Researcher: The target is a eukaryotic glutaredoxin domain-containing protein: MGITASRSSGPRATMALSKAQAIVDANPVAIFSKTYCPYCTRVKKLFSQLGAKAKVVELDTEEDGDEIQNALAQMTGQRTVPNVFIGGKSIGGSDSTSALHSQGKLVPQLQAVKAL

The starting antibody Fv has heavy (HC) and light (LC) chains, each numbered sequentially: VH: DVQLQESGPSLVKPSQTLSLTCSVTGDLDREDLWSWIRKFPGNRLEYMGYVFDPEFTDYNPSLKSRISITRDTSKNQYYLDLNSVTTEDTATYYCANIVKGYWGQGTLVTVSA VL: DIVLTQSPATLSVTPGNSVSLSCRASQSVSNLLHWYQQKSHESPRLLIKYGRRLESGIPSRFRGRGRGTRFRLSINSVETEDFGMYFCQQVHGVQFTFGGGTKLEIK

Here is the predicted structure of the unmutated complex.
């Protein structure tokens, strides 16, 4: 029964979970990304084109990037990048973010957290 | 662990298509780039392109009109097709995951009449 | 297109001495630059990621530094196994170009 708990019990895993949560809590928009990922580039361009401020964490350049990515999977059920948070809540990846925008729901959410 | 191995012809005639296969043991997720790189005589390396997942590829602009990189996940294989080769395409060809630094052993392809 | 210029083209060194290899980018690549070693008849071997991060299994005598357009690879106390080609590669753009290489050879 200790499957999830045993994966999060190491010092590096515990630090990464705290770090991921702190980043998500401290920033109205947080985008966990990899520099080489085309879907991540698409999301970053969308936020830039909207003029929204976002904290971007490029996991491939972070020394603890793998541990942070594992922590994000535990927090959200999604291991893949991009992983986008608005107001401390995950909105998913590239497809989910684009869908919210096409539905006219992305900009109001960004305004609500004062990222616009 | 991931291991990569190139296979294909060692001799191709000008104007033909060079077709190579990269066989991968230990599959990777969709976040990885699978690329082809070549080394010319004189030790110059050239990035040729990558496939990220079936819907995303990118190619060196100098090759874009004649290159295709594809994958078959059921066989754990990635492919290079380079059309209309000339003697200037003589090189050692590598498949590689340049993000994680995995490289095949390389295969020398000579383009000669 | 991002051009990487490596210098010197050839570096002759007596084992035990230290060397420094240069890579200059035509425009900023931030820290998105890797260093490879290639010995004769071998595949390239990744040494340094992201300008400074030493890959697992690479001896600590290798050190990378730099950001933006200027990067260096240092080898303290060169060992006989270190001779060969060294390449820089940028992974900033869509075209992941390589430098022309530096040949490290015994003096």
């Amino acid at each position: 029964m200790g499957i999830t708990a045993s994966r999060s019990s190491g010092p590096r895993a515990t630090m990464a979970l705290s770090k991921a949560q702190a980043i998500v809590d401290a920033n109205p928009v947080a985008i966990f990304s990899k520099t080489y990922c085309p879907y991540c580039t698409r999301v970053k361009k969308l936020f830039s084109q909207l003029g929204a401020k976002a904290k971007v964490v490029e996991l491939d350049t972070e020394e603890d990037g793998d541990e942070i990515q594992n922590a994000l999977a535990q927090m959200t059920g999604q291991r893949t990048v991009p992983n986008v948070f608005i107001g401390g809540k995950s909105i998913g990846g590239s497809d989910s973010t684009s869908a919210l925008h096409s539905q006219g729901k992305l900009v109001p959410q960004l305004q609500a957290v004062k990222a616009l | 662990d991931v291991q990569l191995q190139e296979s294909g012809p060692s001799l191709v005639k000008p104007s033909q298509t060079l077709s190579l296969t990269c066989s991968v043991t230990g599959d990777l997720d969709r976040e990885d780039l699978w690329s082809w790189i070549r080394k010319f005589p004189g030790n110059r390396l050239e990035y040729m392109g990558y496939v990220f997942d079936p819907e995303f590829t990118d190619y060196n602009p100098s090759l874009k009109s004649r290159i295709s990189i594809t994958r078959d996940t059921s066989k754990n294989q990635y492919y290079l097709d380079l059309n209309s080769v000339t003697t200037e395409d003589t090189a050692t060809y590598y498949c590689a995951n340049i993000v994680k630094g995995y490289w095949g052993q390389g295969t020398l392809v000579t383009v000669s009449a | 297109d991002i051009v990487l210029t490596q210098s010197p083209a050839t570096l002759s060194v007596t084992p035990g001495n230290s060397v420094s290899l240069s890579c200059r980018a035509s425009q900023s690549v931030s820290n998105l630059l890797h260093w490879y070693q290639q010995k004769s008849h071998e595949s390239p071997r990744l040494l340094i990621k992201y300008g400074r991060r030493l890959e697992s299994g690479i001896p600590s005598r290798f050190r990378g530094r730099g950001r933006g357009t200027r990067f260096r690879l240092s080898i303290n106390s060169v060992e006989t196994e270190d001779f060969g080609m060294y390449f820089c590669q940028q992974v900033h753009g869509v075209q992941f170009t390589f430098g022309g290489g530096t040949k490290l050879e015994i003096k």

Modeller: All structures and binding changes here are predictions, not measurements.

Researcher: HC F52 lies against target Y36, C37, P38 and Y39, and HC F56 against P38, Y39 and R42. Would HC F52→T with F56→E compromise the binder's hold?

Modeller: Yes, the predicted hold weakens. The candidate cannot be placed reliably, but small or charged side chains probably cover this largely nonpolar patch less well than rings.

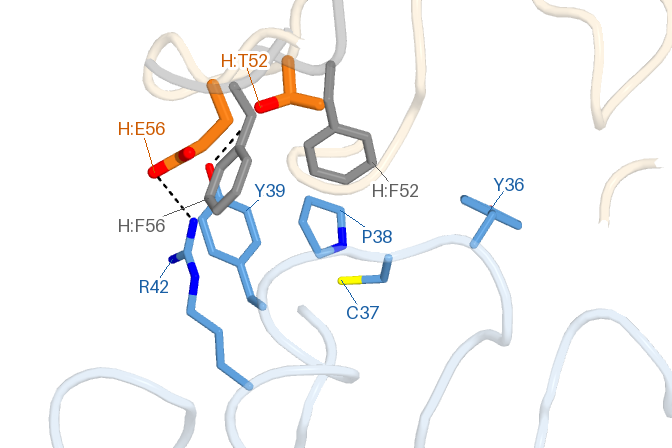
HC F52→T and F56→E, with old side chains gray, new ones orange, and target Y36–Y39 and R42 blue. Dashes in these pictures mark polar contacts in a single prediction; some don't hold up in repeat predictions, and the text doesn't count them.

Researcher: LC L32 touches target T35, and LC R53 hydrogen-bonds to target T61's backbone. Is LC L32→S with R53→Y an improvement?

Modeller: No, a predicted regression, with uncertain contacts. Serine offers less packing surface, and tyrosine removes a positive charge that may suit nearby target D60, E62 and E63.

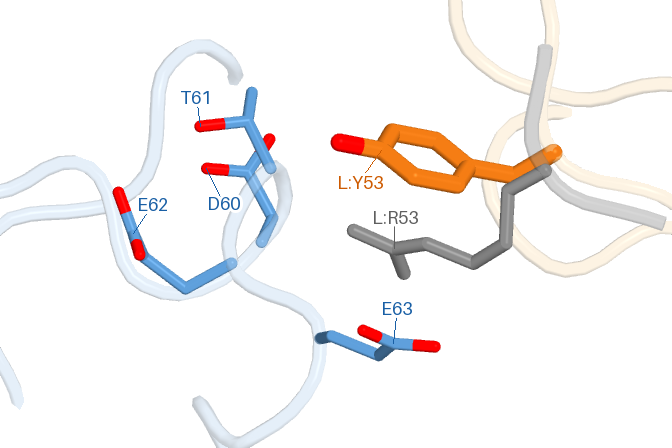
LC R53→Y beside target D60–E63.

Researcher: HC Y50 grazes target P38, HC F52 covers Y36–Y39, and LC Y50 hydrogen-bonds to target D60 while resting against it and T61. How do HC Y50→M, HC F52→H and LC Y50→S alter recognition?

Modeller: Predicted recognition worsens, and no dependable arrangement emerges. Lost aromatic packing is plausible, though no single mutation can be blamed.

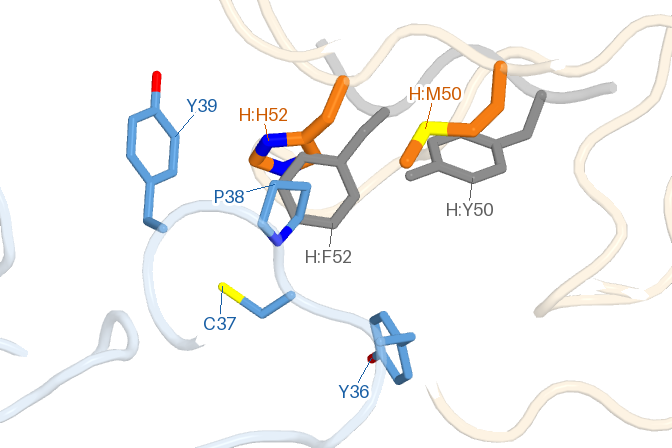
HC F52→H and Y50→M beside target Y36–Y39.

Researcher: HC D53 touches and hydrogen-bonds to target Y39, which HC F56 also contacts. Would you expect HC D53→N with F56→R to help?

Modeller: No, I expect them to hinder engagement greatly. The geometry is unresolved, but arginine might repel target R42 besides sacrificing the ring's packing.

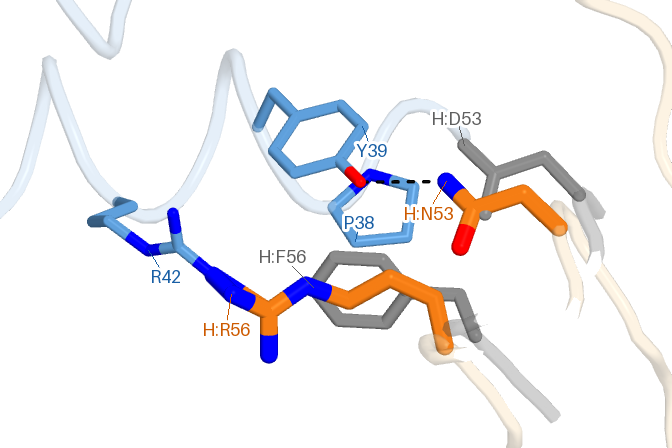
HC D53→N and F56→R near target P38, Y39 and R42.

Researcher: HC L33, F52 and V99 all meet target Y36. Predict the consequence of HC L33→D, F52→Q and V99→I.

Modeller: Probably much weaker engagement, with no trustworthy placement in the prediction. Aspartate and glutamine may spoil the hydrophobic surroundings of that tyrosine.

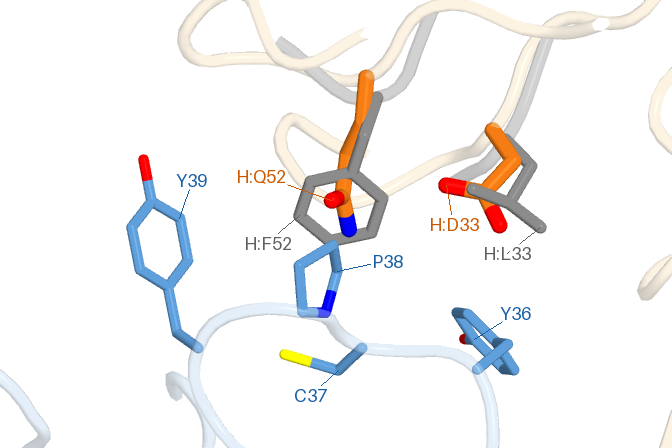
HC F52→Q and L33→D, laid onto the earlier design's pose, with target Y36–Y39.

Researcher: HC R30 hydrogen-bonds to target Y39, and HC F56 contacts P38, Y39 and R42. Would HC R30→E with F56→Y loosen the hold?

Modeller: Unlikely; the predicted hold stays about the same, so the baseline remains the starting design. HC E30 finds no lasting partner, while Y56 still covers target P38 and Y39, suggesting that a similar ring suffices.

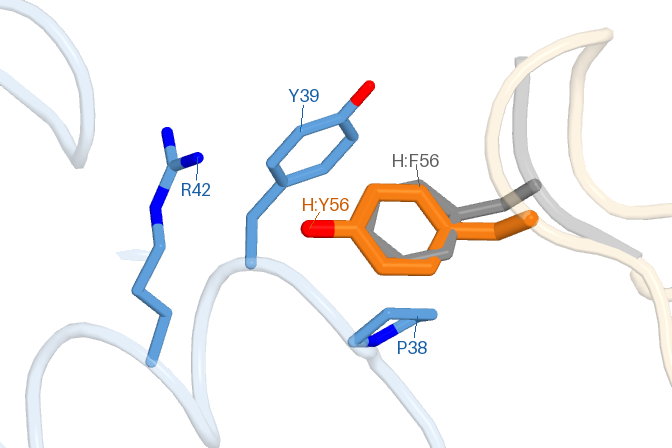
HC F56→Y beside target P38, Y39 and R42.

Researcher: At those same positions around target Y39, does HC R30→L with F56→G improve binding?

Modeller: No, a large regression is predicted. Contacts are uncertain, but glycine removes the ring that tyrosine preserved and may loosen the loop.

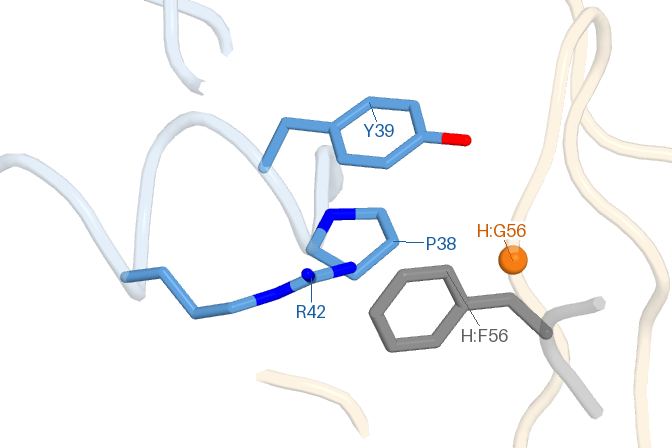
HC F56→G near target P38, Y39 and R42.

Researcher: HC Y50 skims target P38, HC V99 touches Y36, and LC R53 bonds to T61's backbone. How do HC Y50→N, HC V99→Y and LC R53→K affect recognition?

Modeller: It worsens in the prediction, without a reliable structure to explain why. Tyrosine might crowd target Y36, and lysine may not reproduce arginine's hydrogen bonding.

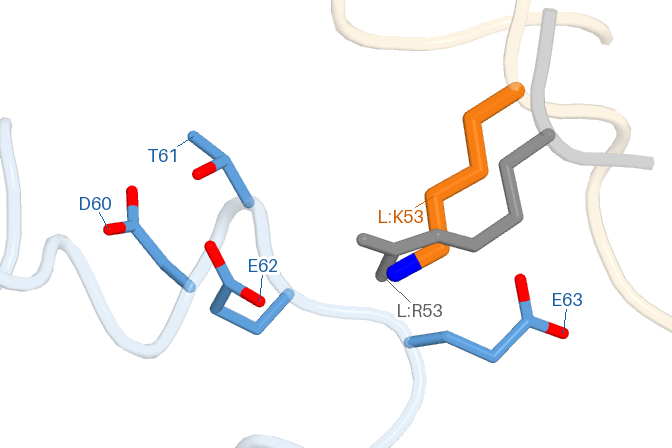
LC R53→K beside target D60–E63.

Researcher: HC R30 bonds to target Y39. HC E31 forms a salt bridge with target K34 and hydrogen-bonds to Q69 and V81's backbone. Should HC R30→E with E31→Q help?

Modeller: Yes, predicted engagement improves greatly, making this the baseline. Both new residues pack against target T80, and HC Q31 keeps the V81 bond. Target Y39 loses its bond to HC D53 but gains contact with HC P54. A neutral amide, able to donate and accept hydrogen bonds, may suit this backbone better than a carboxylate, though neither mutation is tested alone.

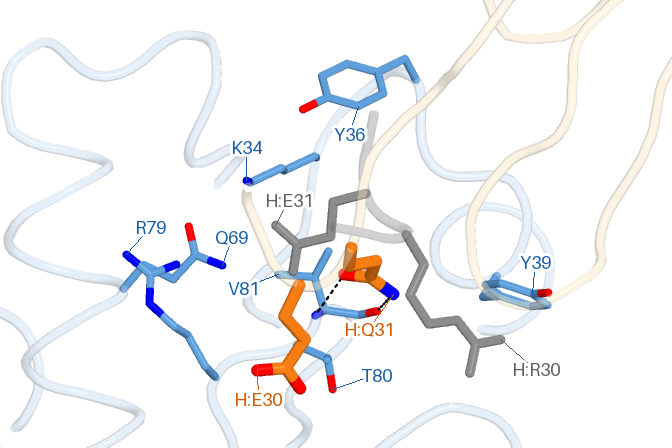
HC R30→E and E31→Q among target K34, Y39, Q69, T80 and V81.

Researcher: HC F52 covers target Y36–Y39, and LC Y50 hydrogen-bonds to target D60. Predict the effect of HC F52→Y with LC Y50→F.

Modeller: Weaker engagement is expected. Both rings keep their packing, but the D60 bonds vanish with the hydroxyl, a plausible cause. HC E30 and P54 also lose their contacts, while HC D53 returns to target Y39.

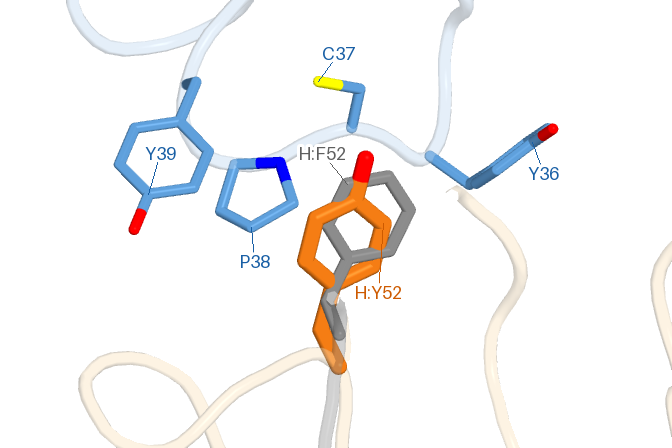
HC F52→Y against target Y36–Y39.

Researcher: HC Q31 contacts target T80 and V81, while LC F96 only brushes Y36. Would HC Q31→A with LC F96→R compromise the hold?

Modeller: Yes, severely, in the prediction. HC A31, E30 and P54 lack stable contacts, and LC R96 remains marginal. A new salt bridge from HC E55 to target R42 apparently cannot replace the glutamine's anchoring.

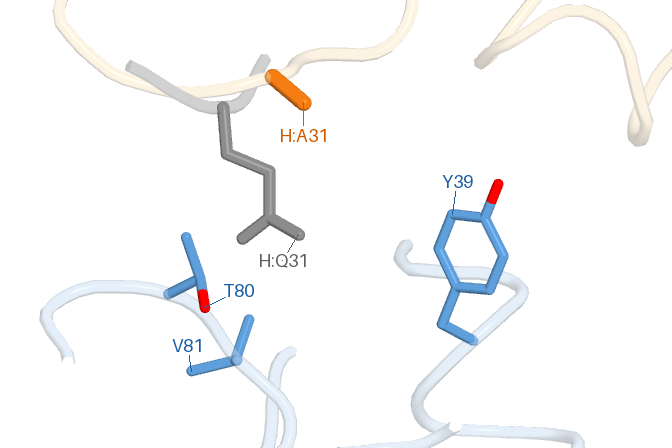
HC Q31→A near target Y39, T80 and V81.

Researcher: HC P54 rests on target Y39; LC E55 has no regular target partner. Is HC P54→S with LC E55→H an improvement?

Modeller: No, predicted binding is about equal, and the baseline stays. Neither new residue holds a contact, but HC D53 and E55 hydrogen-bond to target Y39 and LC R53 meets target E63, perhaps compensating.

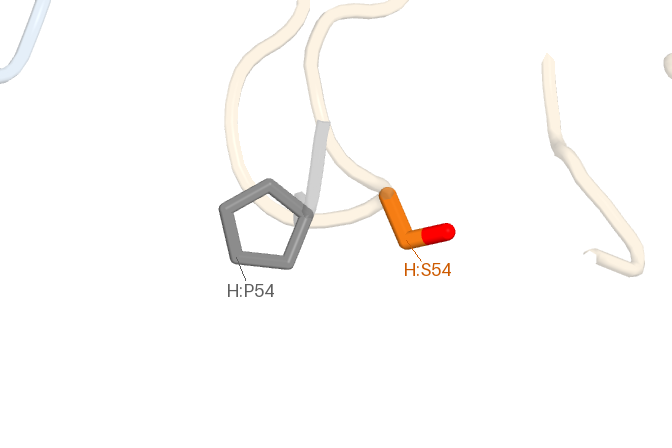
HC P54→S, with the old binder laid onto the new pose and no target residue close enough to draw.

Researcher: LC L32 sits against target T35; LC H92 makes no persistent contact. How do LC L32→K and H92→Y change recognition?

Modeller: Predicted recognition worsens sharply. Lysine only grazes target T35 and T61, and tyrosine adds no contact. Leucine's compact nonpolar surface probably fits the threonine better.

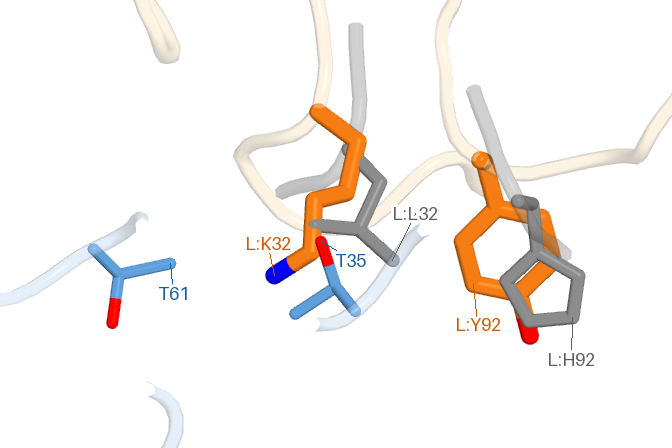
LC L32→K and H92→Y with target T35 and T61.

Researcher: HC Y50 brushes target P38; HC F56 covers P38 and Y39, with a backbone hydrogen bond to the latter. Would HC Y50→D with F56→W help?

Modeller: No, they are predicted to hinder engagement greatly. The binder sits differently, with HC D50 forming a salt bridge to target K45 and HC W56 against target T41, R42 and K45. Tryptophan may be too bulky for the original site, or the new charge may draw the binder away.

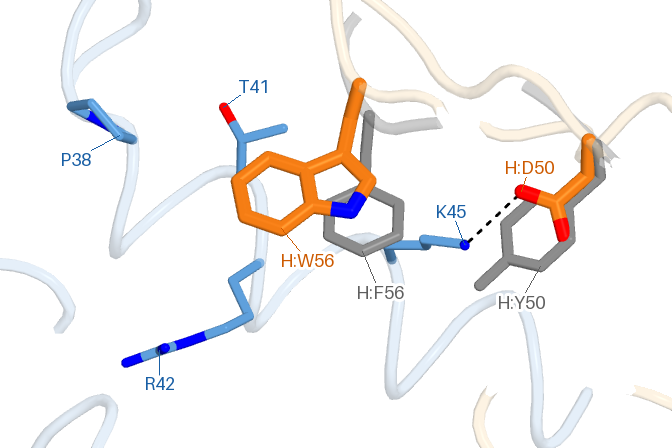
HC Y50→D and F56→W, with the old binder laid onto the new pose, near target P38, T41, R42 and K45.

Researcher: HC V99 lies against target Y36, which LC F96 scarcely reaches. What follows from HC V99→P with LC F96→R?

Modeller: Stronger predicted engagement, and both mutations enter the baseline. Contacts are essentially unchanged and don't explain it, though proline may stiffen the loop. Since LC R96 is tolerated here, HC Q31→A looks the likelier cause of that earlier loss.

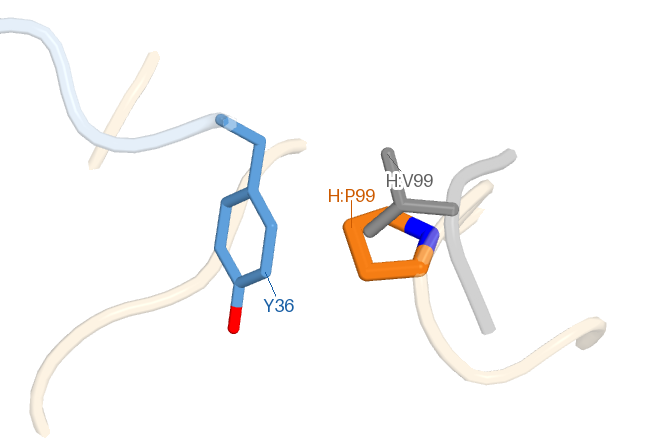
HC V99→P beside target Y36.

Researcher: HC D29, HC D32 and LC G93 have no consistent target contacts. Would HC D29→E, HC D32→E and LC G93→N weaken the hold?

Modeller: Unlikely; the predicted hold tightens, and this candidate becomes the baseline. Only HC E29 gains a contact, a salt bridge with target R79. Glutamate's extra reach may be responsible, although the other mutations could contribute.

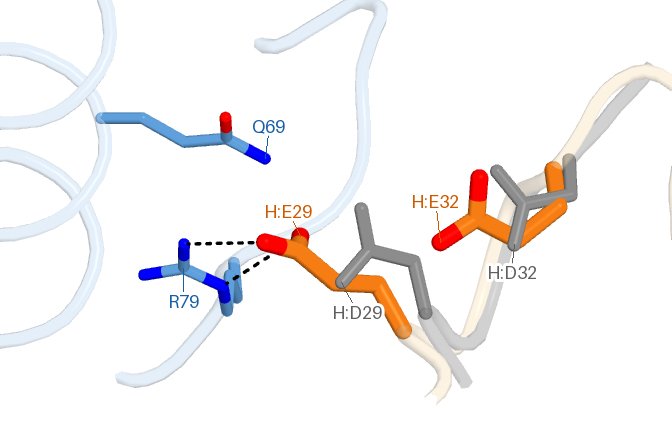
HC D29→E and D32→E near target Q69 and R79.

Researcher: HC P54 touches target Y39, and HC P99 touches Y36. Does HC P54→V with P99→K improve binding?

Modeller: No, the predicted regression is large. HC V54 loses contact and LC L32 leaves target T35, although HC D53 regains its Y39 bond. HC K99 sits near target K34, suggesting charge repulsion.

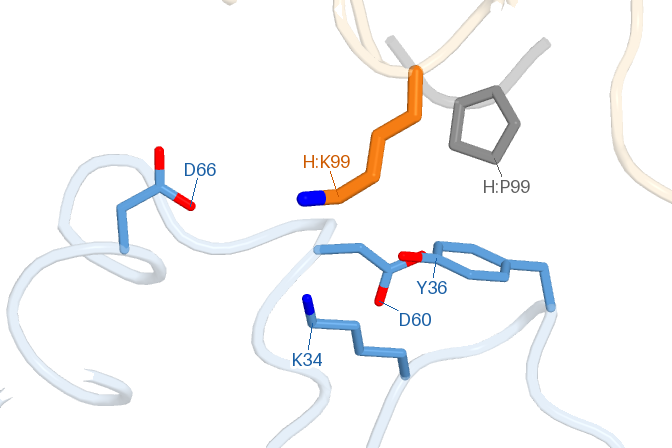
HC P99→K among target K34, Y36, D60 and D66.

Researcher: Which design is best overall?

Modeller: The one carrying HC D29→E, R30→E, E31→Q, D32→E and V99→P, with LC G93→N and F96→R. Its interface is confidently modelled, and its predicted binding is far better than at the start: VH: DVQLQESGPSLVKPSQTLSLTCSVTGDLEEQELWSWIRKFPGNRLEYMGYVFDPEFTDYNPSLKSRISITRDTSKNQYYLDLNSVTTEDTATYYCANIPKGYWGQGTLVTVSA VL: DIVLTQSPATLSVTPGNSVSLSCRASQSVSNLLHWYQQKSHESPRLLIKYGRRLESGIPSRFRGRGRGTRFRLSINSVETEDFGMYFCQQVHNVQRTFGGGTKLEIK

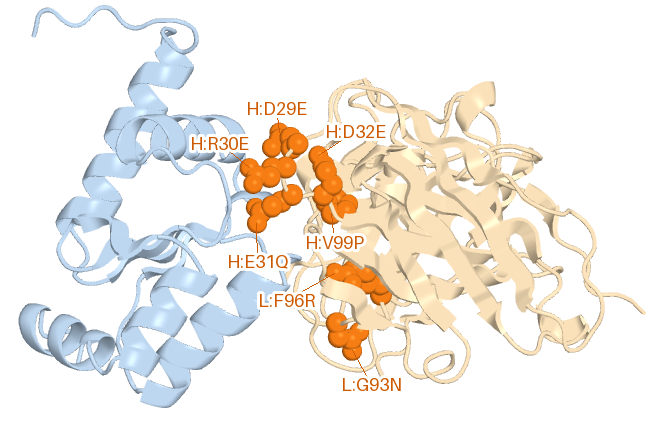
The final complex, with the target pale blue, the binder pale orange and mutated side chains as orange spheres.

Researcher: What does this target want from a binder?

Modeller: The predictions favor nonpolar cover over target Y36–Y39: phenylalanine at HC 52, phenylalanine or tyrosine at HC 56, leucine at HC 33 and proline at HC 99. HC P54 seems replaceable. Along target R79–V81, they favor glutamine at HC 31 for backbone hydrogen bonding, with glutamates at HC 29 and 30 meeting R79 and T80. LC L32 supplies packing against target T35, while LC Y50's hydroxyl and LC R53 bond to the acidic stretch around target D60.

They disfavor stripping the central rings, shortening HC 31, or placing positive charge near target K34 or R42, and a new salt bridge need not repay lost packing. Because the mutations come in groups, each single-position preference remains an inference.